The binder, a nanobody, covered a surface of the ASCH domain-containing protein from Verrucomicrobia bacterium SCN 57-15 made up of several loops, adjoining strands and one side of a helix near the C-terminus. All structures and binding effects described here were computed, and none was measured.

Target sequence: MILSFGLAKAPALAKTKTVTRRDWSDKYASQFRPGTIHSAWTAAPYARGKFIGKIEIISIQREALVNLSKSREYAREELRKEGGLWTLPEFLKLFEELRFGHPFRVEFKWL

Starting nanobody: QVQLVESGGGLVQAGGSLRLSCAASGSARFLDAMGWYRQAPGKERELVAAINLFDGDTYYADSVKGRFTISRDNAKNTVYLQMNSLKPEDTAVYYCAADDSMRGKRYWGQGTQVTVSS

Numbering runs sequentially along each chain, without an antibody scheme. At the start, the binder's CDR1 lay against target L7, L94 and F95, its CDR2 spanned target G6, L7, K9, Y46 and R48, and its CDR3 reached target R22 to W24, Y46, F95 and E97. Each mutant was made from and compared with the template, meaning the best design up to that point.

## Mutant 1: M34V

M34V, in CDR1, was predicted to boost binding. Neither methionine nor valine made steady contact with the target, so any benefit was probably indirect, perhaps through the shorter, branched side chain adjusting how the loop sat. Binder A33 gained contact with target Y46, while binder R106 stopped resting against that ring. The mutant became the template.

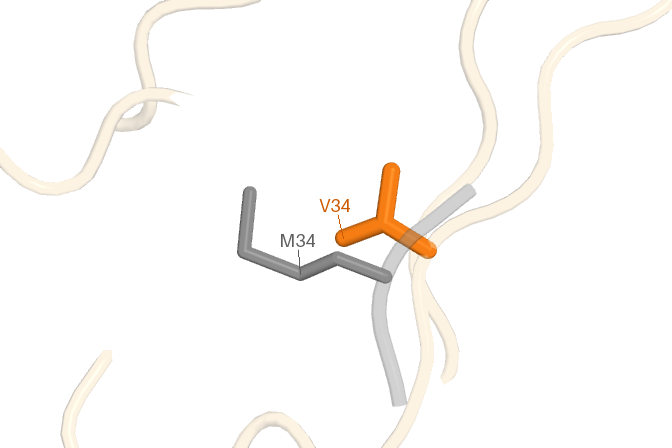
M34V, with no target residue near enough to draw; close-ups show the old side chain in gray, the new one in orange and any target residues in blue. Throughout, dashed lines are the polar contacts of just the one model drawn; the text counts only contacts that most of the models share.

## Mutant 2: G35F

For G35F, at the end of CDR1, the predicted effect was strongly negative. Glycine had only grazed target Y46, whereas phenylalanine pressed against Y46 and A47. Binder A33, A50 and D99 all lost their packing against Y46, suggesting that the new ring intruded on the space that held the tyrosine. G35 was retained.

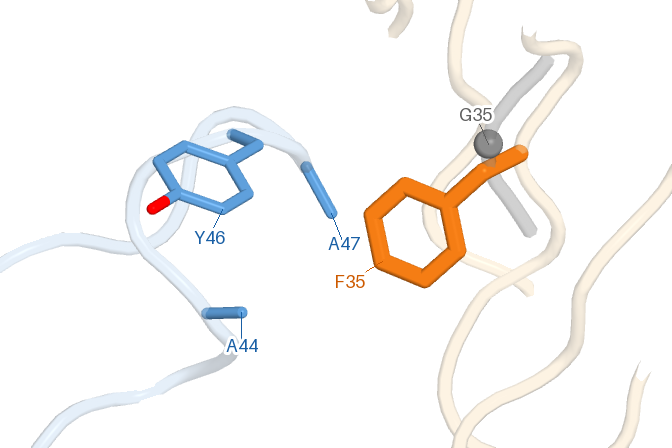
G35F with target A44, Y46 and A47.

## Mutant 3: F54Y+Y59R

The CDR2 pair F54Y+Y59R had a positive predicted effect. Binder position 54 still lay against target G6 and L7, and position 59 against target R48, so the contacts offered no clear explanation. The pair added a hydroxyl and a flexible, positively charged side chain, but this mutant could not separate their contributions. Both were carried into the template.

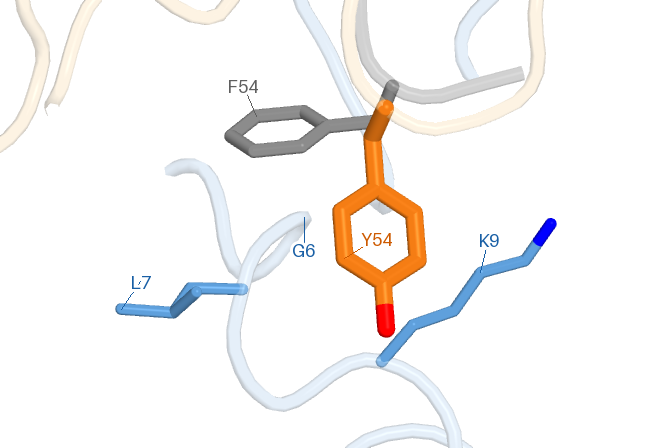
F54Y with target G6, L7 and K9.

## Mutant 4: D32E

Lengthening a CDR1 side chain with D32E was predicted to boost binding. Aspartate had scarcely reached target S4. Glutamate hydrogen-bonded to S4 and to the backbone of target A44, and also rested against A44, so the extra methylene apparently brought the carboxylate within range of its partners.

Binder N52, Y54 and R103 gained packing against target A47, A43 and D23, respectively. The salt bridge from binder D55 to target K9 disappeared, as did the backbone hydrogen bond from binder S101 to target W24. D32E joined the template.

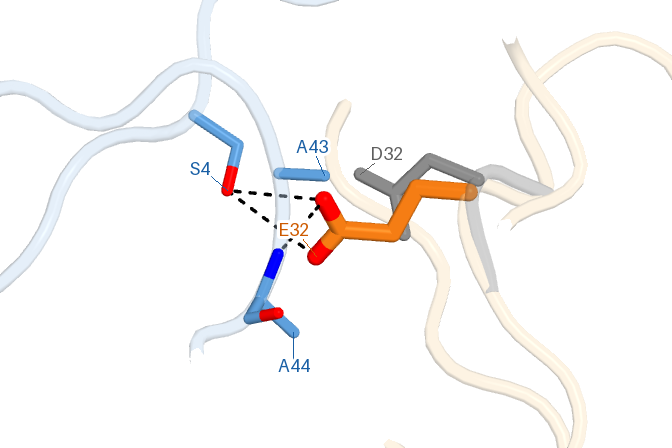
D32E with target S4, A43 and A44.

## Mutant 5: Y54F+R59Y

Restoring the original CDR2 residues with Y54F+R59Y was predicted to diminish binding. In the template, binder Y54 now touched target A43, and binder R59 hydrogen-bonded to the backbone of target Y46. Both interactions vanished, along with the packing of binder A50 and N52 against target A47. The D55 salt bridge to target K9 returned, evidently without compensating. The template kept Y54 and R59.

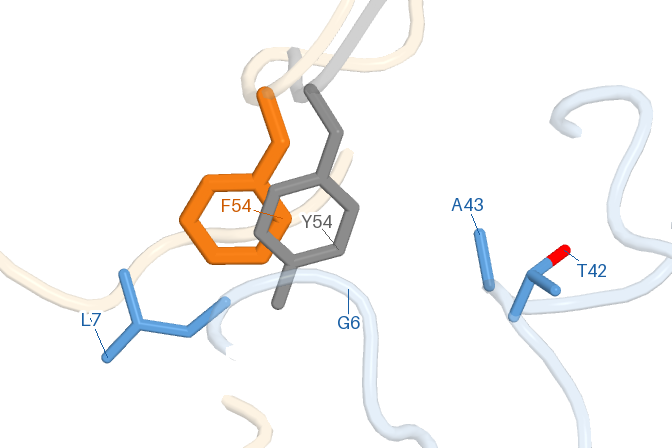
Y54F with target G6, L7, T42 and A43.

## Mutant 6: V34M+G104D

The predicted effect of V34M+G104D was negative. In CDR3, aspartate replaced a glycine that had only brushed target W24 and Y28; it lay against both, hydrogen-bonded to W24 and formed a salt bridge with target R22. In CDR1, methionine lost valine's faint contact with target Y46.

Because V34M undid an earlier gain, G104D could not be judged on its own. Its new polar contacts were not enough to rescue the pair, and neither substitution was kept.

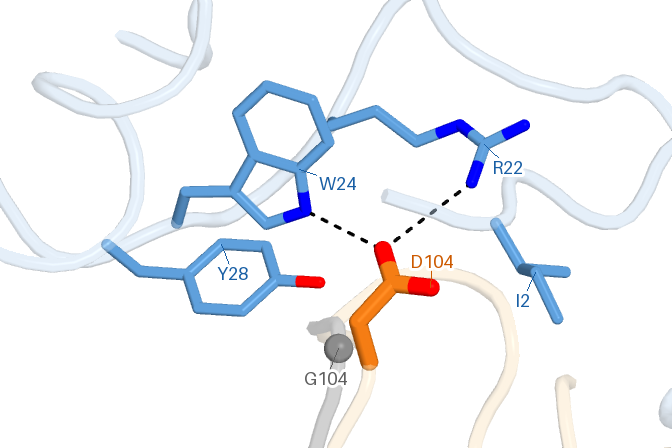
G104D with target I2, R22, W24 and Y28.

## Mutant 7: N52I

N52I, in CDR2, was predicted to diminish binding sharply. Isoleucine kept asparagine's contact with target A47 and added one with A43, but binder Y54 lost A43 and binder A33 lost target Y46. A branched, nonpolar side chain may have crowded its neighbors away from this target loop. The template stayed unchanged.

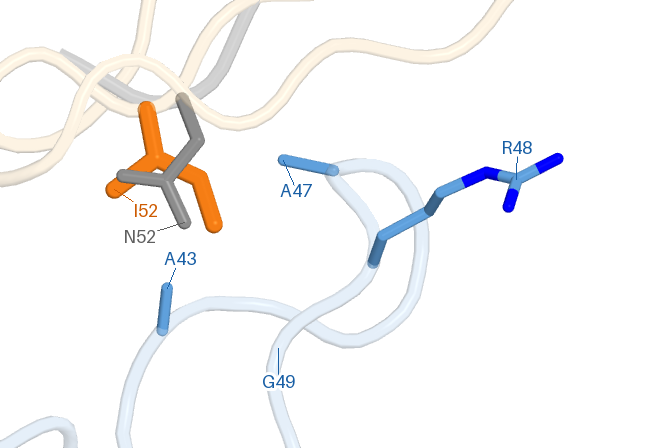
N52I with target A43, A47, R48 and G49.

## Mutant 8: R103Y

A large negative effect was predicted for R103Y in CDR3. Tyrosine still lay against target D23 but could not reproduce arginine's salt bridge to it, the likeliest reason for the decline. Binder E32 also lost its hold on target A44, while binder S27 gained a hydrogen bond to target E97. Arginine stayed.

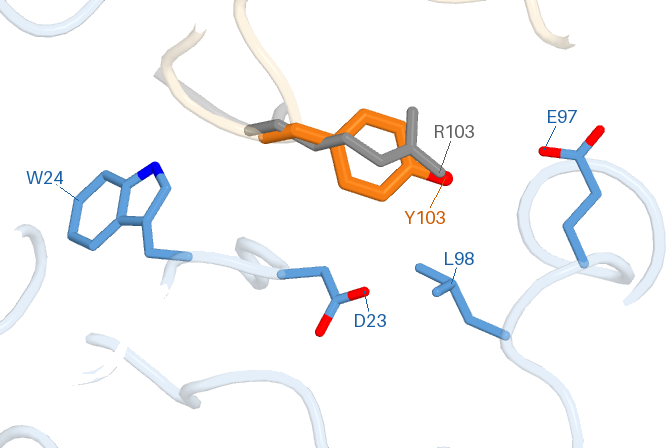
R103Y with target D23, W24, E97 and L98.

## Mutant 9: R59Y

On its own, R59Y was predicted to diminish binding. Tyrosine remained against target R48 but lost the hydrogen bond to the backbone of target Y46, and binder A50 and Y54 slipped from target A47 and A43. This isolated a benefit of arginine over tyrosine in the template, so R59 was retained.

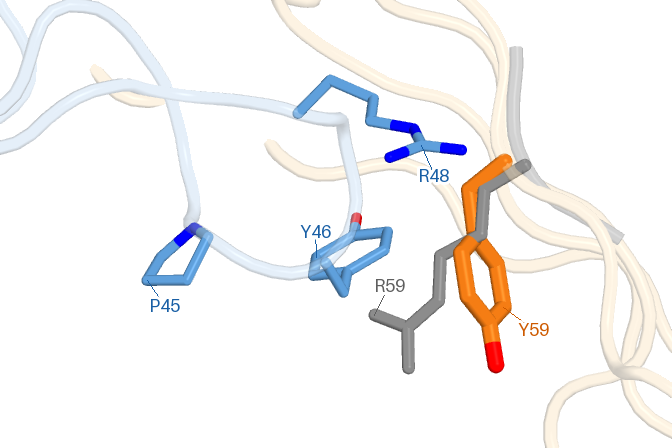
R59Y with target P45, Y46 and R48.

## Mutant 10: D57S

D57S, in CDR2, left predicted binding about the same. Aspartate had rested against target R48 without a salt bridge, while serine only skimmed A47 and R48. Binder N52 gained a hydrogen bond to the backbone of target A47, and binder E32 lost its packing against target A44. The acid seemed dispensable, but serine offered no advantage and was not adopted.

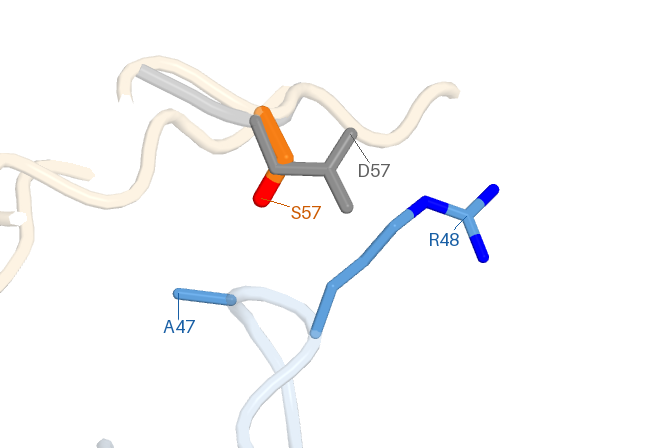
D57S with target A47 and R48.

## Mutant 11: F30Y

Adding a hydroxyl in CDR1 with F30Y made little difference to predicted binding. Phenylalanine had nestled against target L7, L94, F95 and E97. Tyrosine kept only the E97 packing but hydrogen-bonded to the backbone of L94, plausibly an even trade of nonpolar contact for a polar one. The template kept F30.

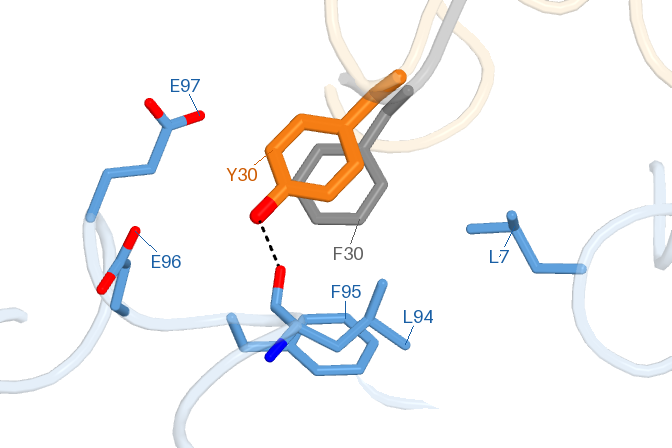
F30Y with target L7, L94, F95, E96 and E97.

## Mutant 12: A33F+R59Y

Together, A33F+R59Y were predicted to diminish binding greatly. In CDR1, phenylalanine extended alanine's contact with target Y46 to A47, while binder A50 lost both of those residues. Position 59 again lost its hydrogen bond to the Y46 backbone. Since R59Y alone had cost less, A33F probably added harm by crowding the loop. Neither was carried forward.

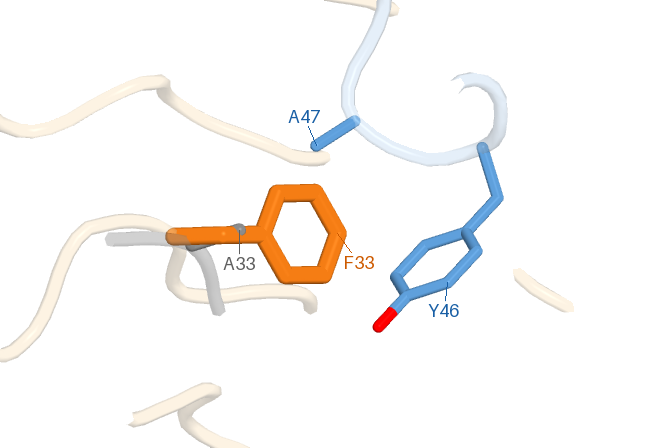
A33F with target Y46 and A47.

## Mutant 13: G35Y

G35Y had a negative predicted effect. Tyrosine made fuller contact with target Y46 than glycine had, but binder E32 lost both its hydrogen bond and its packing with target A44. The penalty was smaller than for phenylalanine, yet both results suggested too little room for an aromatic ring here. Glycine remained.

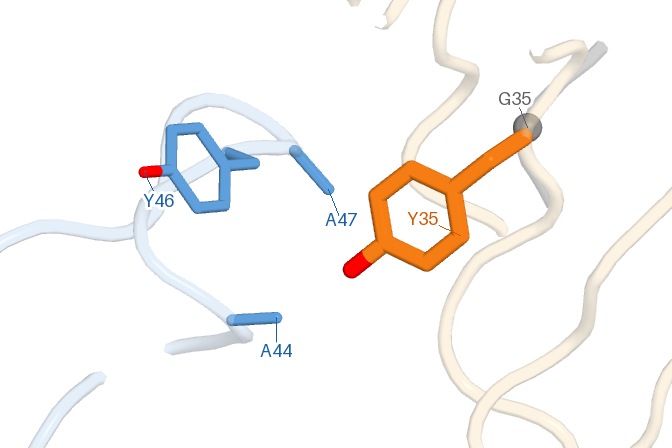
G35Y with target A44, Y46 and A47.

## Mutant 14: Y54F

Removing the hydroxyl with Y54F alone was predicted to diminish binding. The ring still covered target G6 and L7 but no longer reached A43, and binder N52 lost target A47. No hydrogen bond to the target had been evident for the hydroxyl, so it may have helped through reach or ring placement. The template kept Y54.

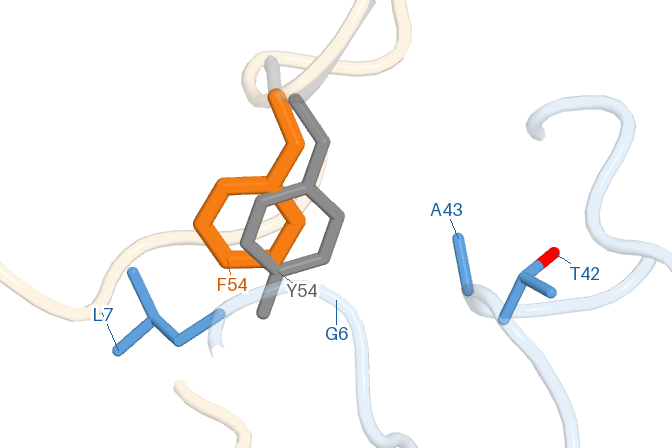
Y54F with target G6, L7, T42 and A43.

## Mutant 15: D99S

Predicted binding was essentially unchanged by D99S in CDR3. Like aspartate, serine hydrogen-bonded to target Y46 and lay against it, implying that a small polar group sufficed without a charge. Binder E32 gained contact with target A43, and binder F30 lost target F95. The substitution was not kept.

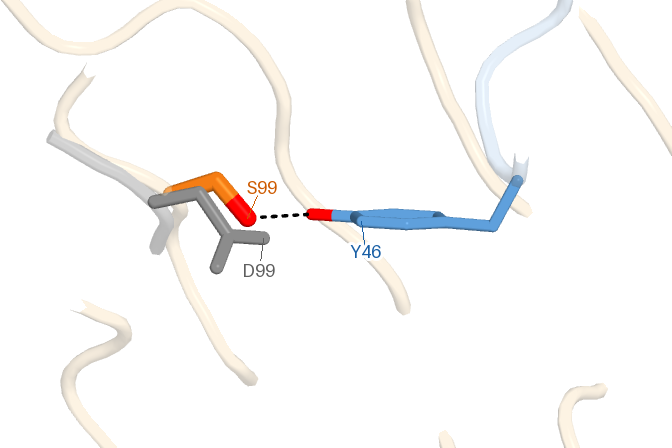
D99S with target Y46.

## Mutant 16: R59K

The predicted effect of R59K was roughly neutral. Lysine stayed against target R48 but lacked arginine's hydrogen bond to the backbone of target Y46. That bond therefore seemed an insufficient explanation for arginine's advantage over tyrosine; a long, flexible, positively charged side chain may have mattered more. The template was left as it was.

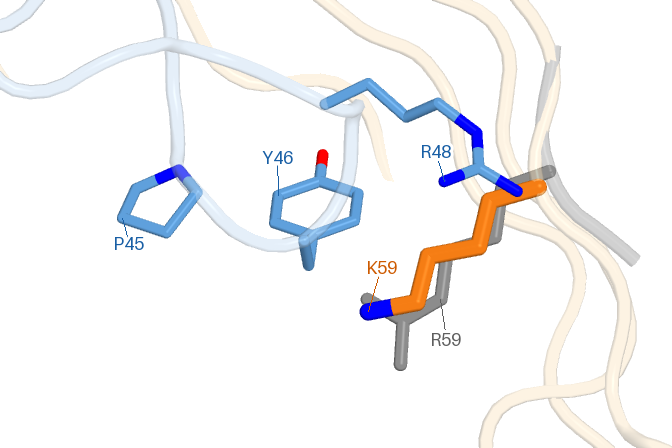
R59K with target P45, Y46 and R48.

## Mutant 17: R59E

Reversing the charge with R59E was predicted to diminish binding. This happened although both the new glutamate and binder D57 formed salt bridges with target R48. The hydrogen bond to the target Y46 backbone was lost, as was a backbone hydrogen bond from binder T58 to R48. Pairing with the acids may have drawn R48 out of a better arrangement, and R59 stayed.

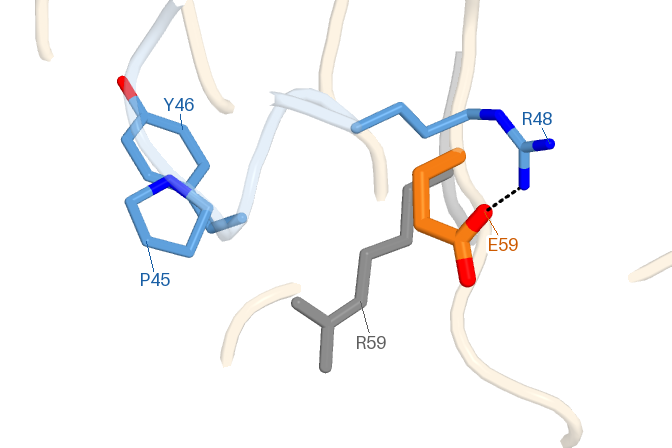
R59E with target P45, Y46 and R48.

## Mutant 18: Y54N

For Y54N, the predicted effect was negative. Asparagine touched only target G6, giving up L7 and A43, and binder A50 and N52 lost target A47. Together with Y54F, this suggested that neither a ring alone nor a short polar group could replace the full tyrosine. The substitution was dropped.

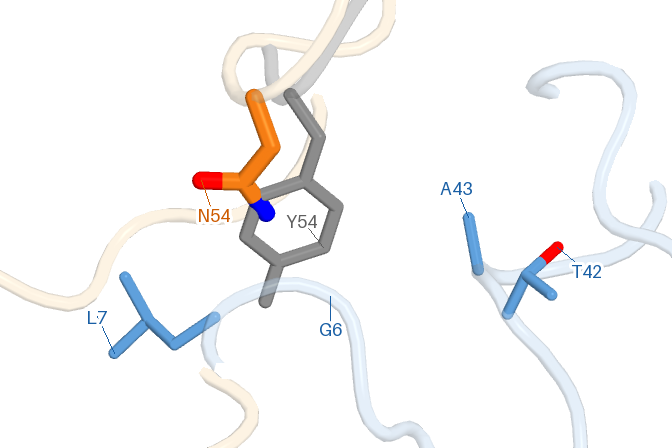
Y54N with target G6, L7, T42 and A43.

## What the predictions favored

The best design overall was mutant 4, which carried D32E+M34V+F54Y+Y59R. Its predicted binding was far better than that of the starting nanobody, and its interface was modelled with confidence.

Final nanobody: QVQLVESGGGLVQAGGSLRLSCAASGSARFLEAVGWYRQAPGKERELVAAINLYDGDTRYADSVKGRFTISRDNAKNTVYLQMNSLKPEDTAVYYCAADDSMRGKRYWGQGTQVTVSS

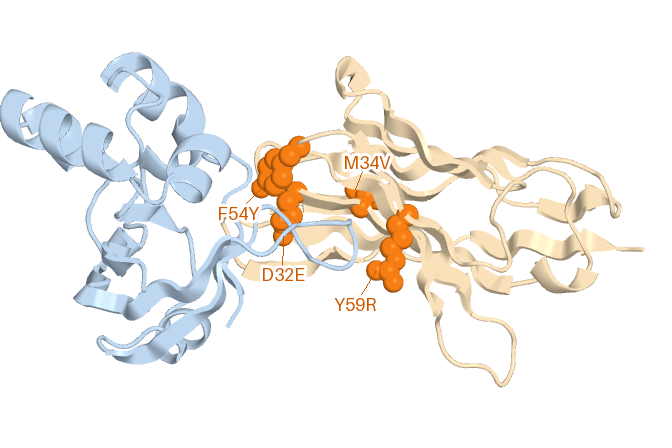
The whole final complex, with the target in pale blue, the binder in pale orange and side chains that differ from the start as orange spheres.

The modelled interface centered on the target loop from A43 to R48, with target Y46 surrounded by binder A33, L47, A50 and D99. Around this loop the predictions favored glycine at binder position 35, alanine at 33, asparagine over isoleucine at 52, and a small hydrogen-bonding residue at 99. They also favored glutamate at 32 to reach target S4 and A44, valine over methionine at 34, tyrosine at 54 to span target G6, L7 and A43, and arginine or lysine at 59, even beside the positively charged target R48.

Toward the target helix, either phenylalanine or tyrosine served at binder position 30. Arginine was strongly preferred to tyrosine at 103, opposite target D23. Binder M102 lay against target R22, D23, F95 and L98 but was never varied, so its importance remained untested.

The predictions argued against aromatic bulk at binder positions 33 and 35, isoleucine at 52, glutamate or tyrosine at 59, and loss of the salt bridge at 103. Added contacts and salt bridges often accompanied weaker predicted binding, so the favored side chains were those that reached their partners while leaving the fit around target Y46 intact.